The target was an SRPBCC domain-containing protein from Hyphomicrobiales, or possibly one domain of it.

Target sequence: MTDPATDRHDARQRALTITRVFEAPRALVYKMWTEPHHMKRWWGPRGYTTLSAQVDMRLGGFWRVHSRKYDGTEVAEQGVFRQIVEAERLVFTHAWEEGDGNLGHETLVTLTFTGDGDKTVMTFHQADFLTVESRDGHLQGWGESFDMLKEYLGNA

The site lay mainly on the target's strands, extending to neighbouring helices. The binder was a 68-residue minibinder, and its variants formed a ranked series, each compared with the best design so far, called the reference. All structures and binding outcomes were computational estimates, and none was measured.

Starting binder sequence: GPTREMRLVFEDGVEYIVIIPADASDETTKIAIVASAIVHLEGDPDELRRFVERNGYTMDDVEDERRR

Modelled complex:
């Protein structure tokens, strides 16, 4: 019989959470995730150039980011929105496109935005990674991307 | 602007690095800690209570964050 505490521990090991405070109002930080022209400027990790970004801001809406690495290799990631609460919360699926035209393993992202005057506390949670190795790689990549987001917001 | 790191340690041994402005107010700091705990400890209200209390906060602070 599976111990519920052990099940929660295992699930948390295959999930990540990143919390950042940005020096920008919540509406602006929210726009960084929901307007393609902003996403193209900050989406990382470092060494990637975003070629295109698509966002259909509705329940079940499709999103996709297409990027090129320094070595010329192209990658893309995509998903659909599961929940949208403007300036408060976004929930969307995430999967990498594979070279055979199929999607890789799907995870679930939950973003929250809490306003504190002219600042925003953003919490990014991604669950259901297949392996701890994949989780760790995504943790590093998102960390770099959010550093770039901070830089982008500082230039606004 | 300059930032600082806070290390949050959970009972399962998981550690989160929270990055906030170096001059963050106590309120901003509380929001960052509480929001992180709500997300990490979803589905475990007893551990959530223990965590926030250990950090000098209350379940009223959790409810306030959930209403934001």
């Amino acid at each position: 019989m599976t111990d519920p505490a052990t099940d929660r521990h295992d699930a948390r090991q295959r999930a990540l959470t990143i919390t950042r405070v940005f020096e920008a109002p919540r509406a602006l930080v929210y726009k960084m995730w929901t307007e393609p022209h902003h996403m193209k400027r900050w989406w990382g990790p470092r060494g990637y150039t975003t070629l295109s970004a698509q966002v259909d801001m509705r329940l079940g809406g499709f999103w996709r980011v297409h990027s090129r690495k320094y070595d010329g290799t192209e990658v893309a990631e995509q998903g659909v929105f599961r929940q949208i609460v403007e300036a408060e919360r976004l929930v969307f699926t995430h999967a990498w496109e594979e070279g055979d035209g199929n999607l890789g393993h799907e995870t679930l992202v939950t973003l929250t935005f809490t306003g504190d005057g002219d600042k925003t506390v953003m919490t990014f949670h991604q669950a259901d990674f297949l392996t701890v190795e994949s989780r760790d790689g995504h943790l590093q990549g998102w960390g770099e991307s959010f550093d770039m987001l901070k830089e982008y917001l500082g230039n606004a | 602007g300059p930032t600082r790191e806070m290390r949050l340690v959970f009972e399962d041994g998981v550690e989160y690095i929270v990055i906030i402005p170096a001059d963050a107010s106590d309120e901003t700091t509380k929001i960052a800690i509480v929001a992180s705990a709500i997300v990490h400890l979803e589905g475990d209200p007893d551990e959530l209570r223990r965590f926030v209390e250990r950090n000098g906060y209350t379940m009223d602070d959790v409810e306030d964050e959930r209403r934001r």

In the starting model, the binder's second strand paired with a target strand through backbone hydrogen bonds from binder I19 to target T19 and V21. The binder's first helix covered target V121, T123 and H125, while binder E47 formed a salt bridge with target R12.

Trial 1 was S36E, which basically pushed predicted binding far downward. Binder S36, in the first helix, had hydrogen-bonded to target T19; with glutamate there, no reliable complex emerged. A longer, charged side chain probably could not fit where the small hydroxyl had sat.

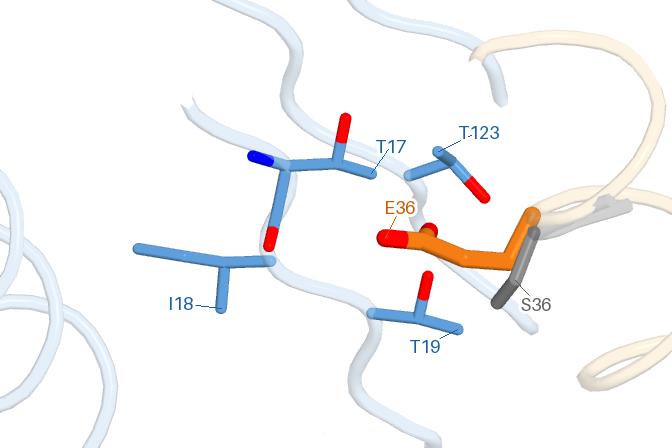
S36E laid onto the earlier design's pose near target T17, I18, T19 and T123, with the old side chain gray, the new one orange and target residues blue. The close-ups each come from a single predicted structure, whose polar contacts are dashed; a bond that most other predictions lack is treated as absent in the text.

In trial 2, the E27K/A32F change in the binder sharply decreased its predicted affinity. Both positions lay in the first helix, where E27 had grazed target D116 and A32 had sat just against target T19 and V121. The variant could not be placed with confidence. Crowding by the phenyl ring was a plausible cause, although neither mutation was tested alone.

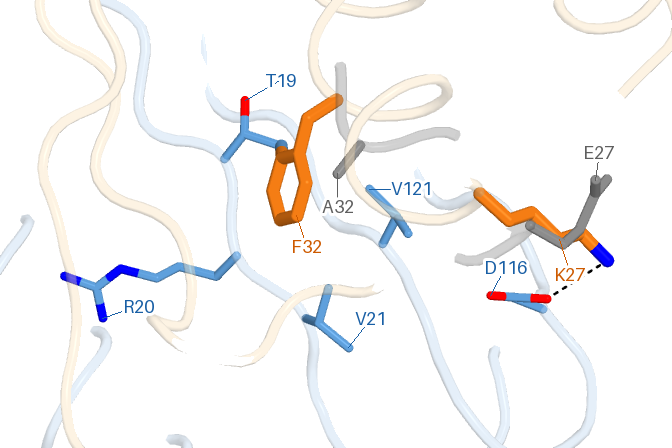
E27K/A32F with target T19, R20, V21, D116 and V121.

Trial 3 considered T28D/S36N, which greatly worsened modelled binding. Binder T28 had rested on target V21 and hydrogen-bonded to D116, and binder S36 had bonded to target T19. No dependable pose remained to inspect. Aspartate may have been repelled by target D116, or asparagine may have been too large at binder position 36.

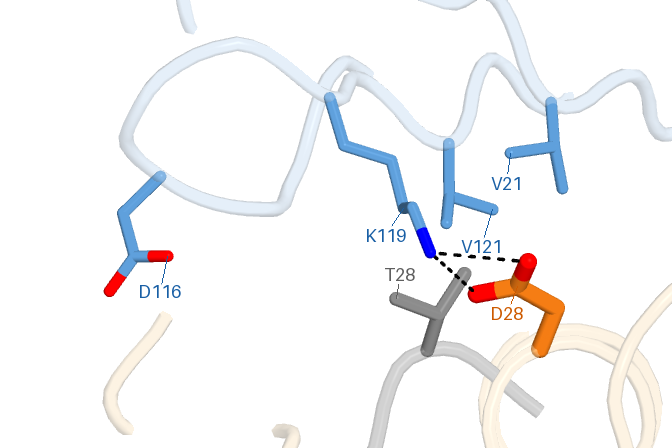
T28D with target V21, D116, K119 and V121.

In trial 4, the predicted interaction of the I20V/E27T variant gained strength over the reference. Valine in the binder's second strand kept isoleucine's packing against target V21, while threonine gave up glutamate's faint contact with target D116. Binder I17 gained a backbone hydrogen bond with target T19, although binder Y16 lost its bond to target T17 and packing on target T114 thinned. Removing an acid near D116 or easing the strand pairing could each have helped. Both mutations were carried forward.

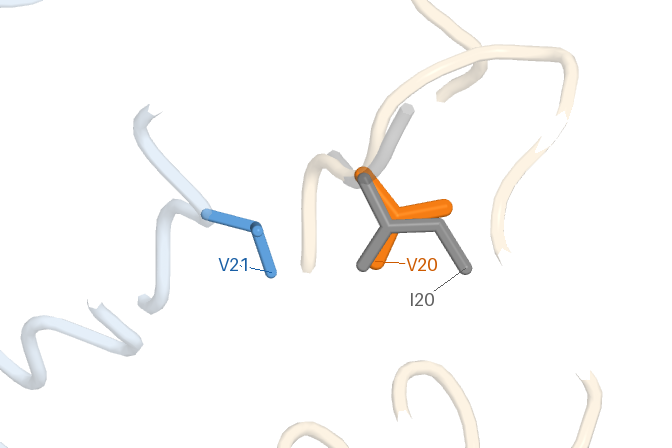
I20V beside target V21.

Trial 5, I19K/H40E, basically moved predicted binding nowhere, and the reference stayed. Like isoleucine, binder K19 lay against target R20, but it brought like charges together and lost the backbone bond to target V21. Binder position 40 traded packing on target R12 for a hydrogen bond to T17, and binder D12 gained a salt bridge with R12. Gains and losses may have cancelled.

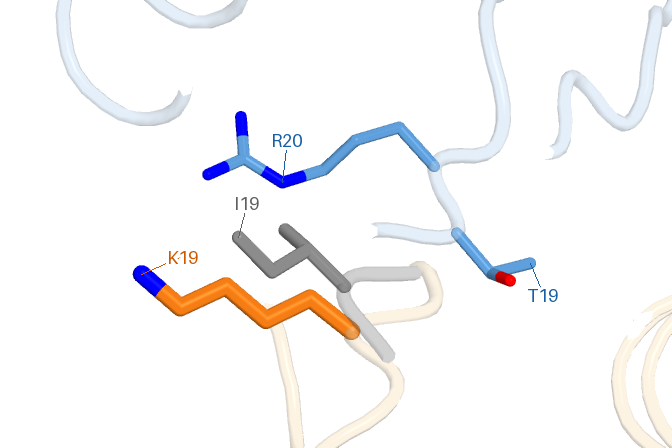
I19K with target T19 and R20.

In trial 6, the P45D change within the binder's second helix decreased its expected affinity. Neither residue made lasting contact with the target, so any effect was presumably indirect. Elsewhere, the backbone bond between binder I17 and target T19 disappeared, as did the packing of binder T3 on target K150.

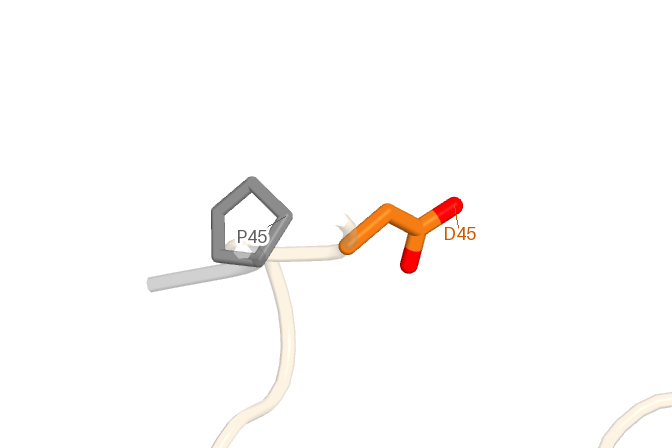
P45D, with no target residue near enough to be drawn.

Trial 7 turned to I19Y, which worsened computed binding. Tyrosine preserved the backbone bonds to target T19 and V21 and the packing on R20, and it also reached target I18. The contacts did not explain the decline.

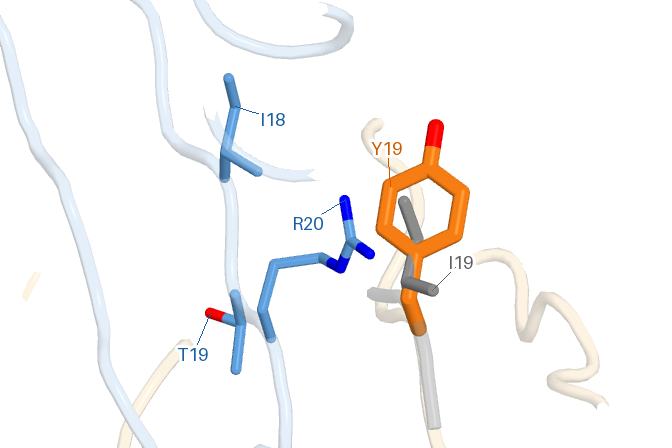
I19Y with target I18, T19 and R20.

In trial 8, the E65V variant made a stronger predicted interaction than the reference. Glutamate in the binder's third helix had hydrogen-bonded to target T114, which valine only brushed. However, binder I31 regained its packing on T114, and binder R68 formed hydrogen bonds with target R26 and the G115 backbone. Shedding a charged group that is costly to remove from water may have let this end settle. E65V joined the reference.

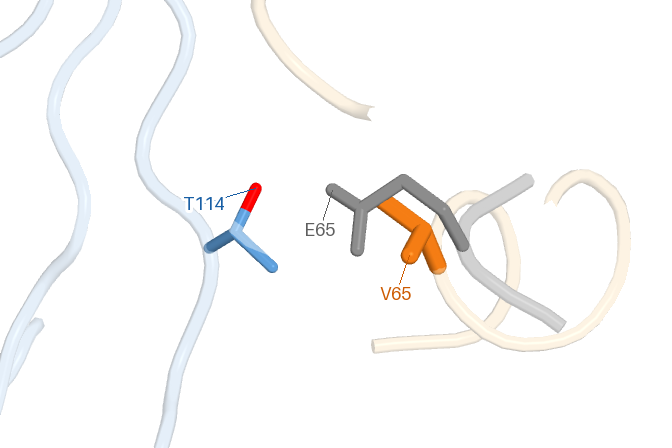
E65V beside target T114.

Trial 9, T27R, basically left predicted binding where it was, and was not kept. Arginine in the binder's first helix turned a marginal contact with target D116 into a salt bridge. The pair may have earned no more than it cost in lost hydration and side-chain freedom.

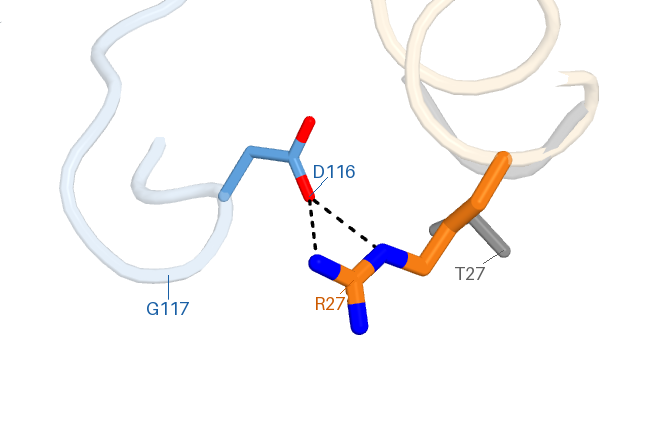
T27R with target D116 and G117.

In trial 10, the A35R change within the binder's first helix lowered its modelled affinity. Alanine had lightly touched target T114, V121 and T123, whereas arginine hydrogen-bonded to T114. That bond apparently did not pay for holding a large, charged group against the sheet.

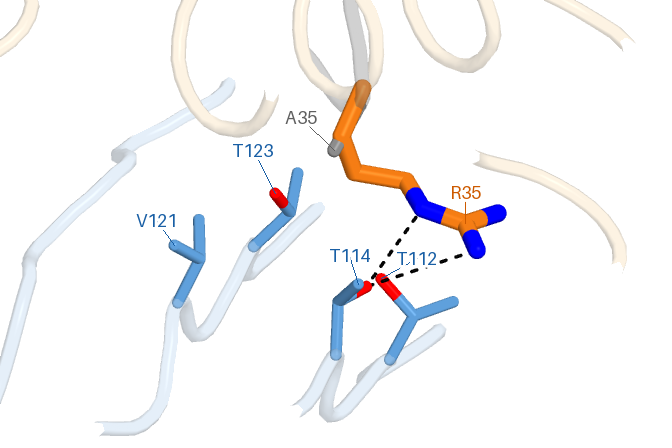
A35R with target T112, T114, V121 and T123.

Trial 11 considered A32N/A35S, which worsened predicted binding. Where the alanines had made only glancing contacts, binder N32 pressed on target T19 and V121, and binder S35 hydrogen-bonded to target T123. Meanwhile, binder I19 lost its backbone bond with target T19, and binder V20 came off target V21. Polar groups beneath the helix may have disturbed the adjacent strand, but their separate effects were unknown.

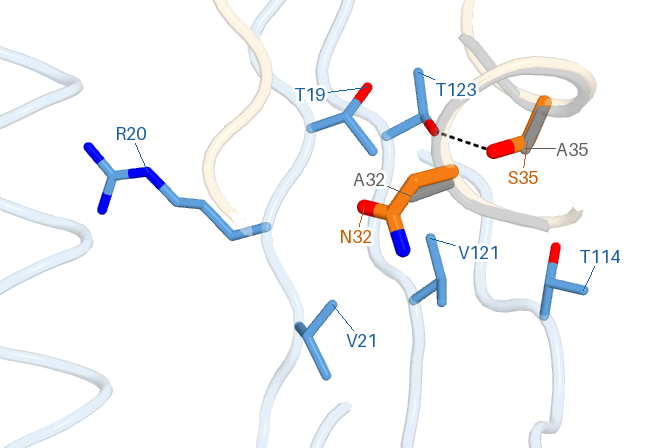
A32N/A35S with target T19, R20, V21, T114, V121 and T123.

In trial 12, the interaction of the I19A/L41E variant kept about the predicted strength of the reference, which was retained. Binder A19 lost isoleucine's packing on target R20 and its backbone bond with T19. Binder L41 had only skimmed target R12, while E41 formed a salt bridge with it. A gain around R12 may have offset a weaker strand.

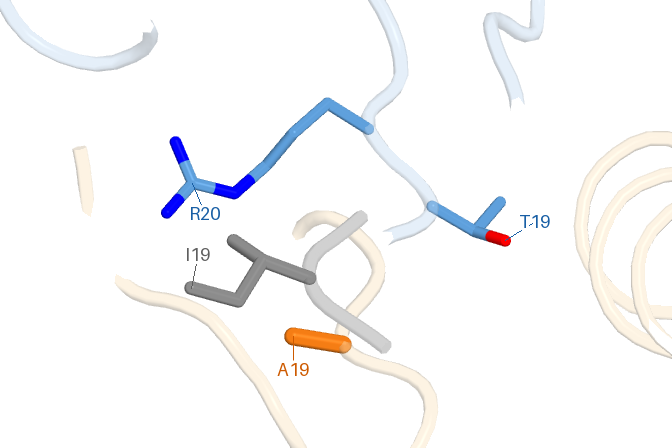
I19A with target T19 and R20.

Trial 13, R68E, pushed predicted binding downward. The binder's last residue still bonded through its backbone to target R26 and lay against T114, but its side-chain hydrogen bond to target G115 gave way to a bond between backbones. With contacts so similar, the cause was unclear, although an acid near target D116 may have been unfavourable.

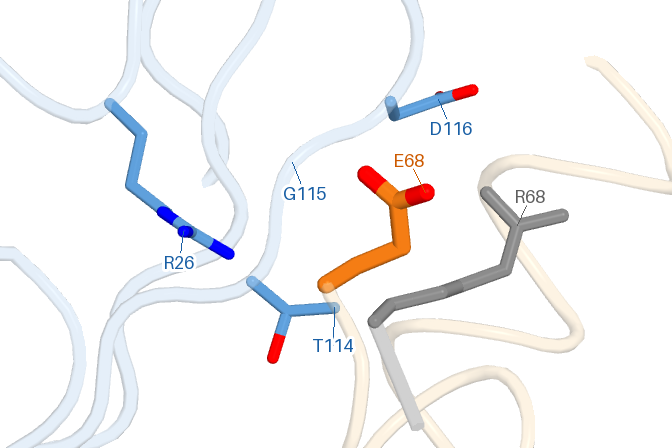
R68E with target R26, T114, G115 and D116.

In trial 14, the A32R change in the binder greatly decreased its computed affinity. Alanine had sat lightly against target T19, V21 and V121, and arginine yielded no trustworthy binding pose. This confined, largely nonpolar spot probably could not take so long and charged a side chain.

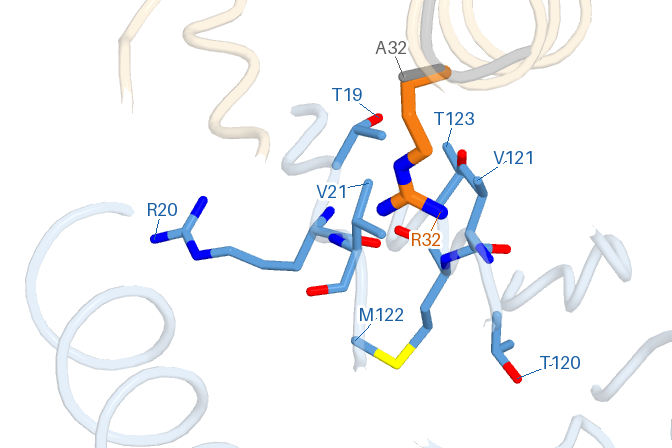
A32R laid onto the earlier design's pose near target T19, R20, V21, V121 and T123.

Trial 15 took up F10D, which greatly improved predicted binding. Phenylalanine in the binder's first strand had made no consistent target contact, whereas aspartate lay against target R12 and formed a salt bridge with it. Binder D12 also gained a salt bridge with target R8, binder V14 packed against R12, and binder I17 paired backbones with target T17. Binder I31 and H40 lost some packing. The added acid likely complemented the arginine-bearing target helix and helped extend the strand pairing. F10D was carried forward.

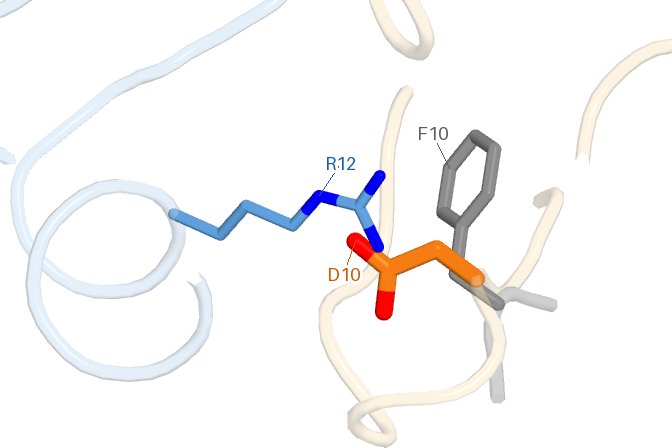
F10D beside target R12.

In trial 16, the D44S/R68H variant roughly matched the reference in predicted strength and was set aside. Binder loop residue D44 had formed salt bridges with target R8 and R12, while serine offered only a hydrogen bond to R12. Binder H68 kept the bond to target R26, lost the packing on T114 and bonded to G115 through its backbone. Neither original side chain seemed essential, though compensation between the mutations was possible.

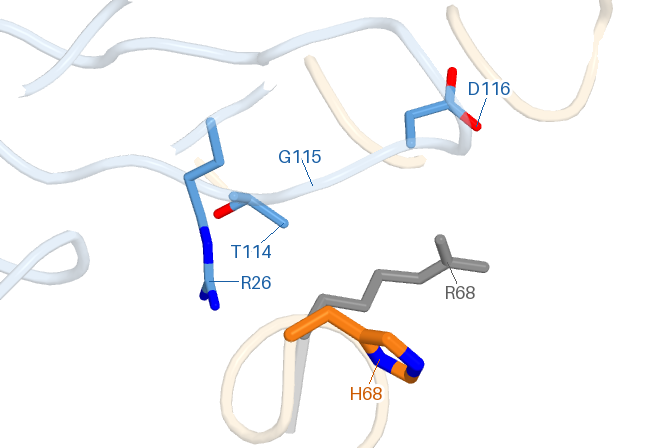
R68H with target R26, T114, G115 and D116.

Trial 17, A32L, basically pushed predicted binding neither up nor down, so alanine stayed. Leucine turned light contacts into firm packing on target T19, V21 and V121, and also reached R20. In exchange, binder V18 and V20 lost their packing, and binder I19 lost its backbone bond to target V21. The helix seemed to gain contact at the strand's expense.

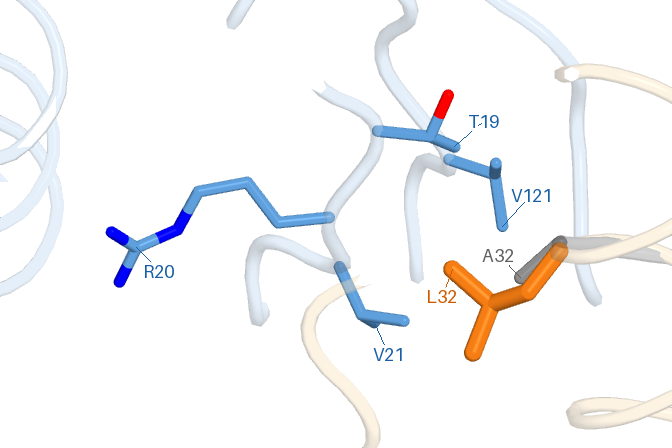
A32L with target T19, R20, V21 and V121.

The best design overall was the trial 15 variant, which carried F10D/I20V/E27T/E65V. Its predicted binding was far better than that of the start, and its interface was modelled with confidence.

Final binder sequence: GPTREMRLVDEDGVEYIVIVPADASDTTTKIAIVASAIVHLEGDPDELRRFVERNGYTMDDVEDVRRR

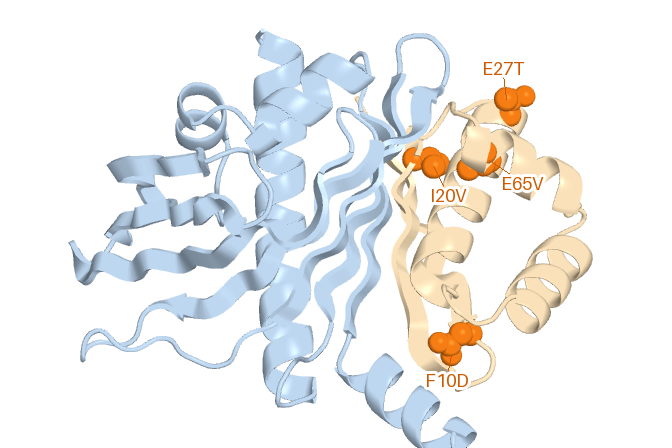
The whole final complex, with the target pale blue, the binder pale orange and the side chains that differ from the start as orange spheres.

The predictions favoured a binder that paired its backbone at positions 17 and 19 with target T17, T19 and V21, supported by the nonpolar binder residues V18, I19, V20 and P21. Alongside, the first helix laid I31 and V39 on the target sheet and used the small hydroxyl side chains of T28 and S36 to bond with target D116 and T19. Facing target R8 and R12, the models favoured acids, most clearly binder D10, accompanied by D12, D44 and E47. Near target T114 and D116, they preferred valine to glutamate at binder position 65 and arginine to glutamate at 68, while threonine at 27 was favoured together with valine at 20.

Alanine suited binder positions 32 and 35, and leucine was tolerated at 32. The predictions argued against long, charged side chains at binder positions 32, 35 and 36, tyrosine at 19, and aspartate in place of P45. Extra side-chain contacts brought no predicted benefit when they came at the cost of the strand pairing.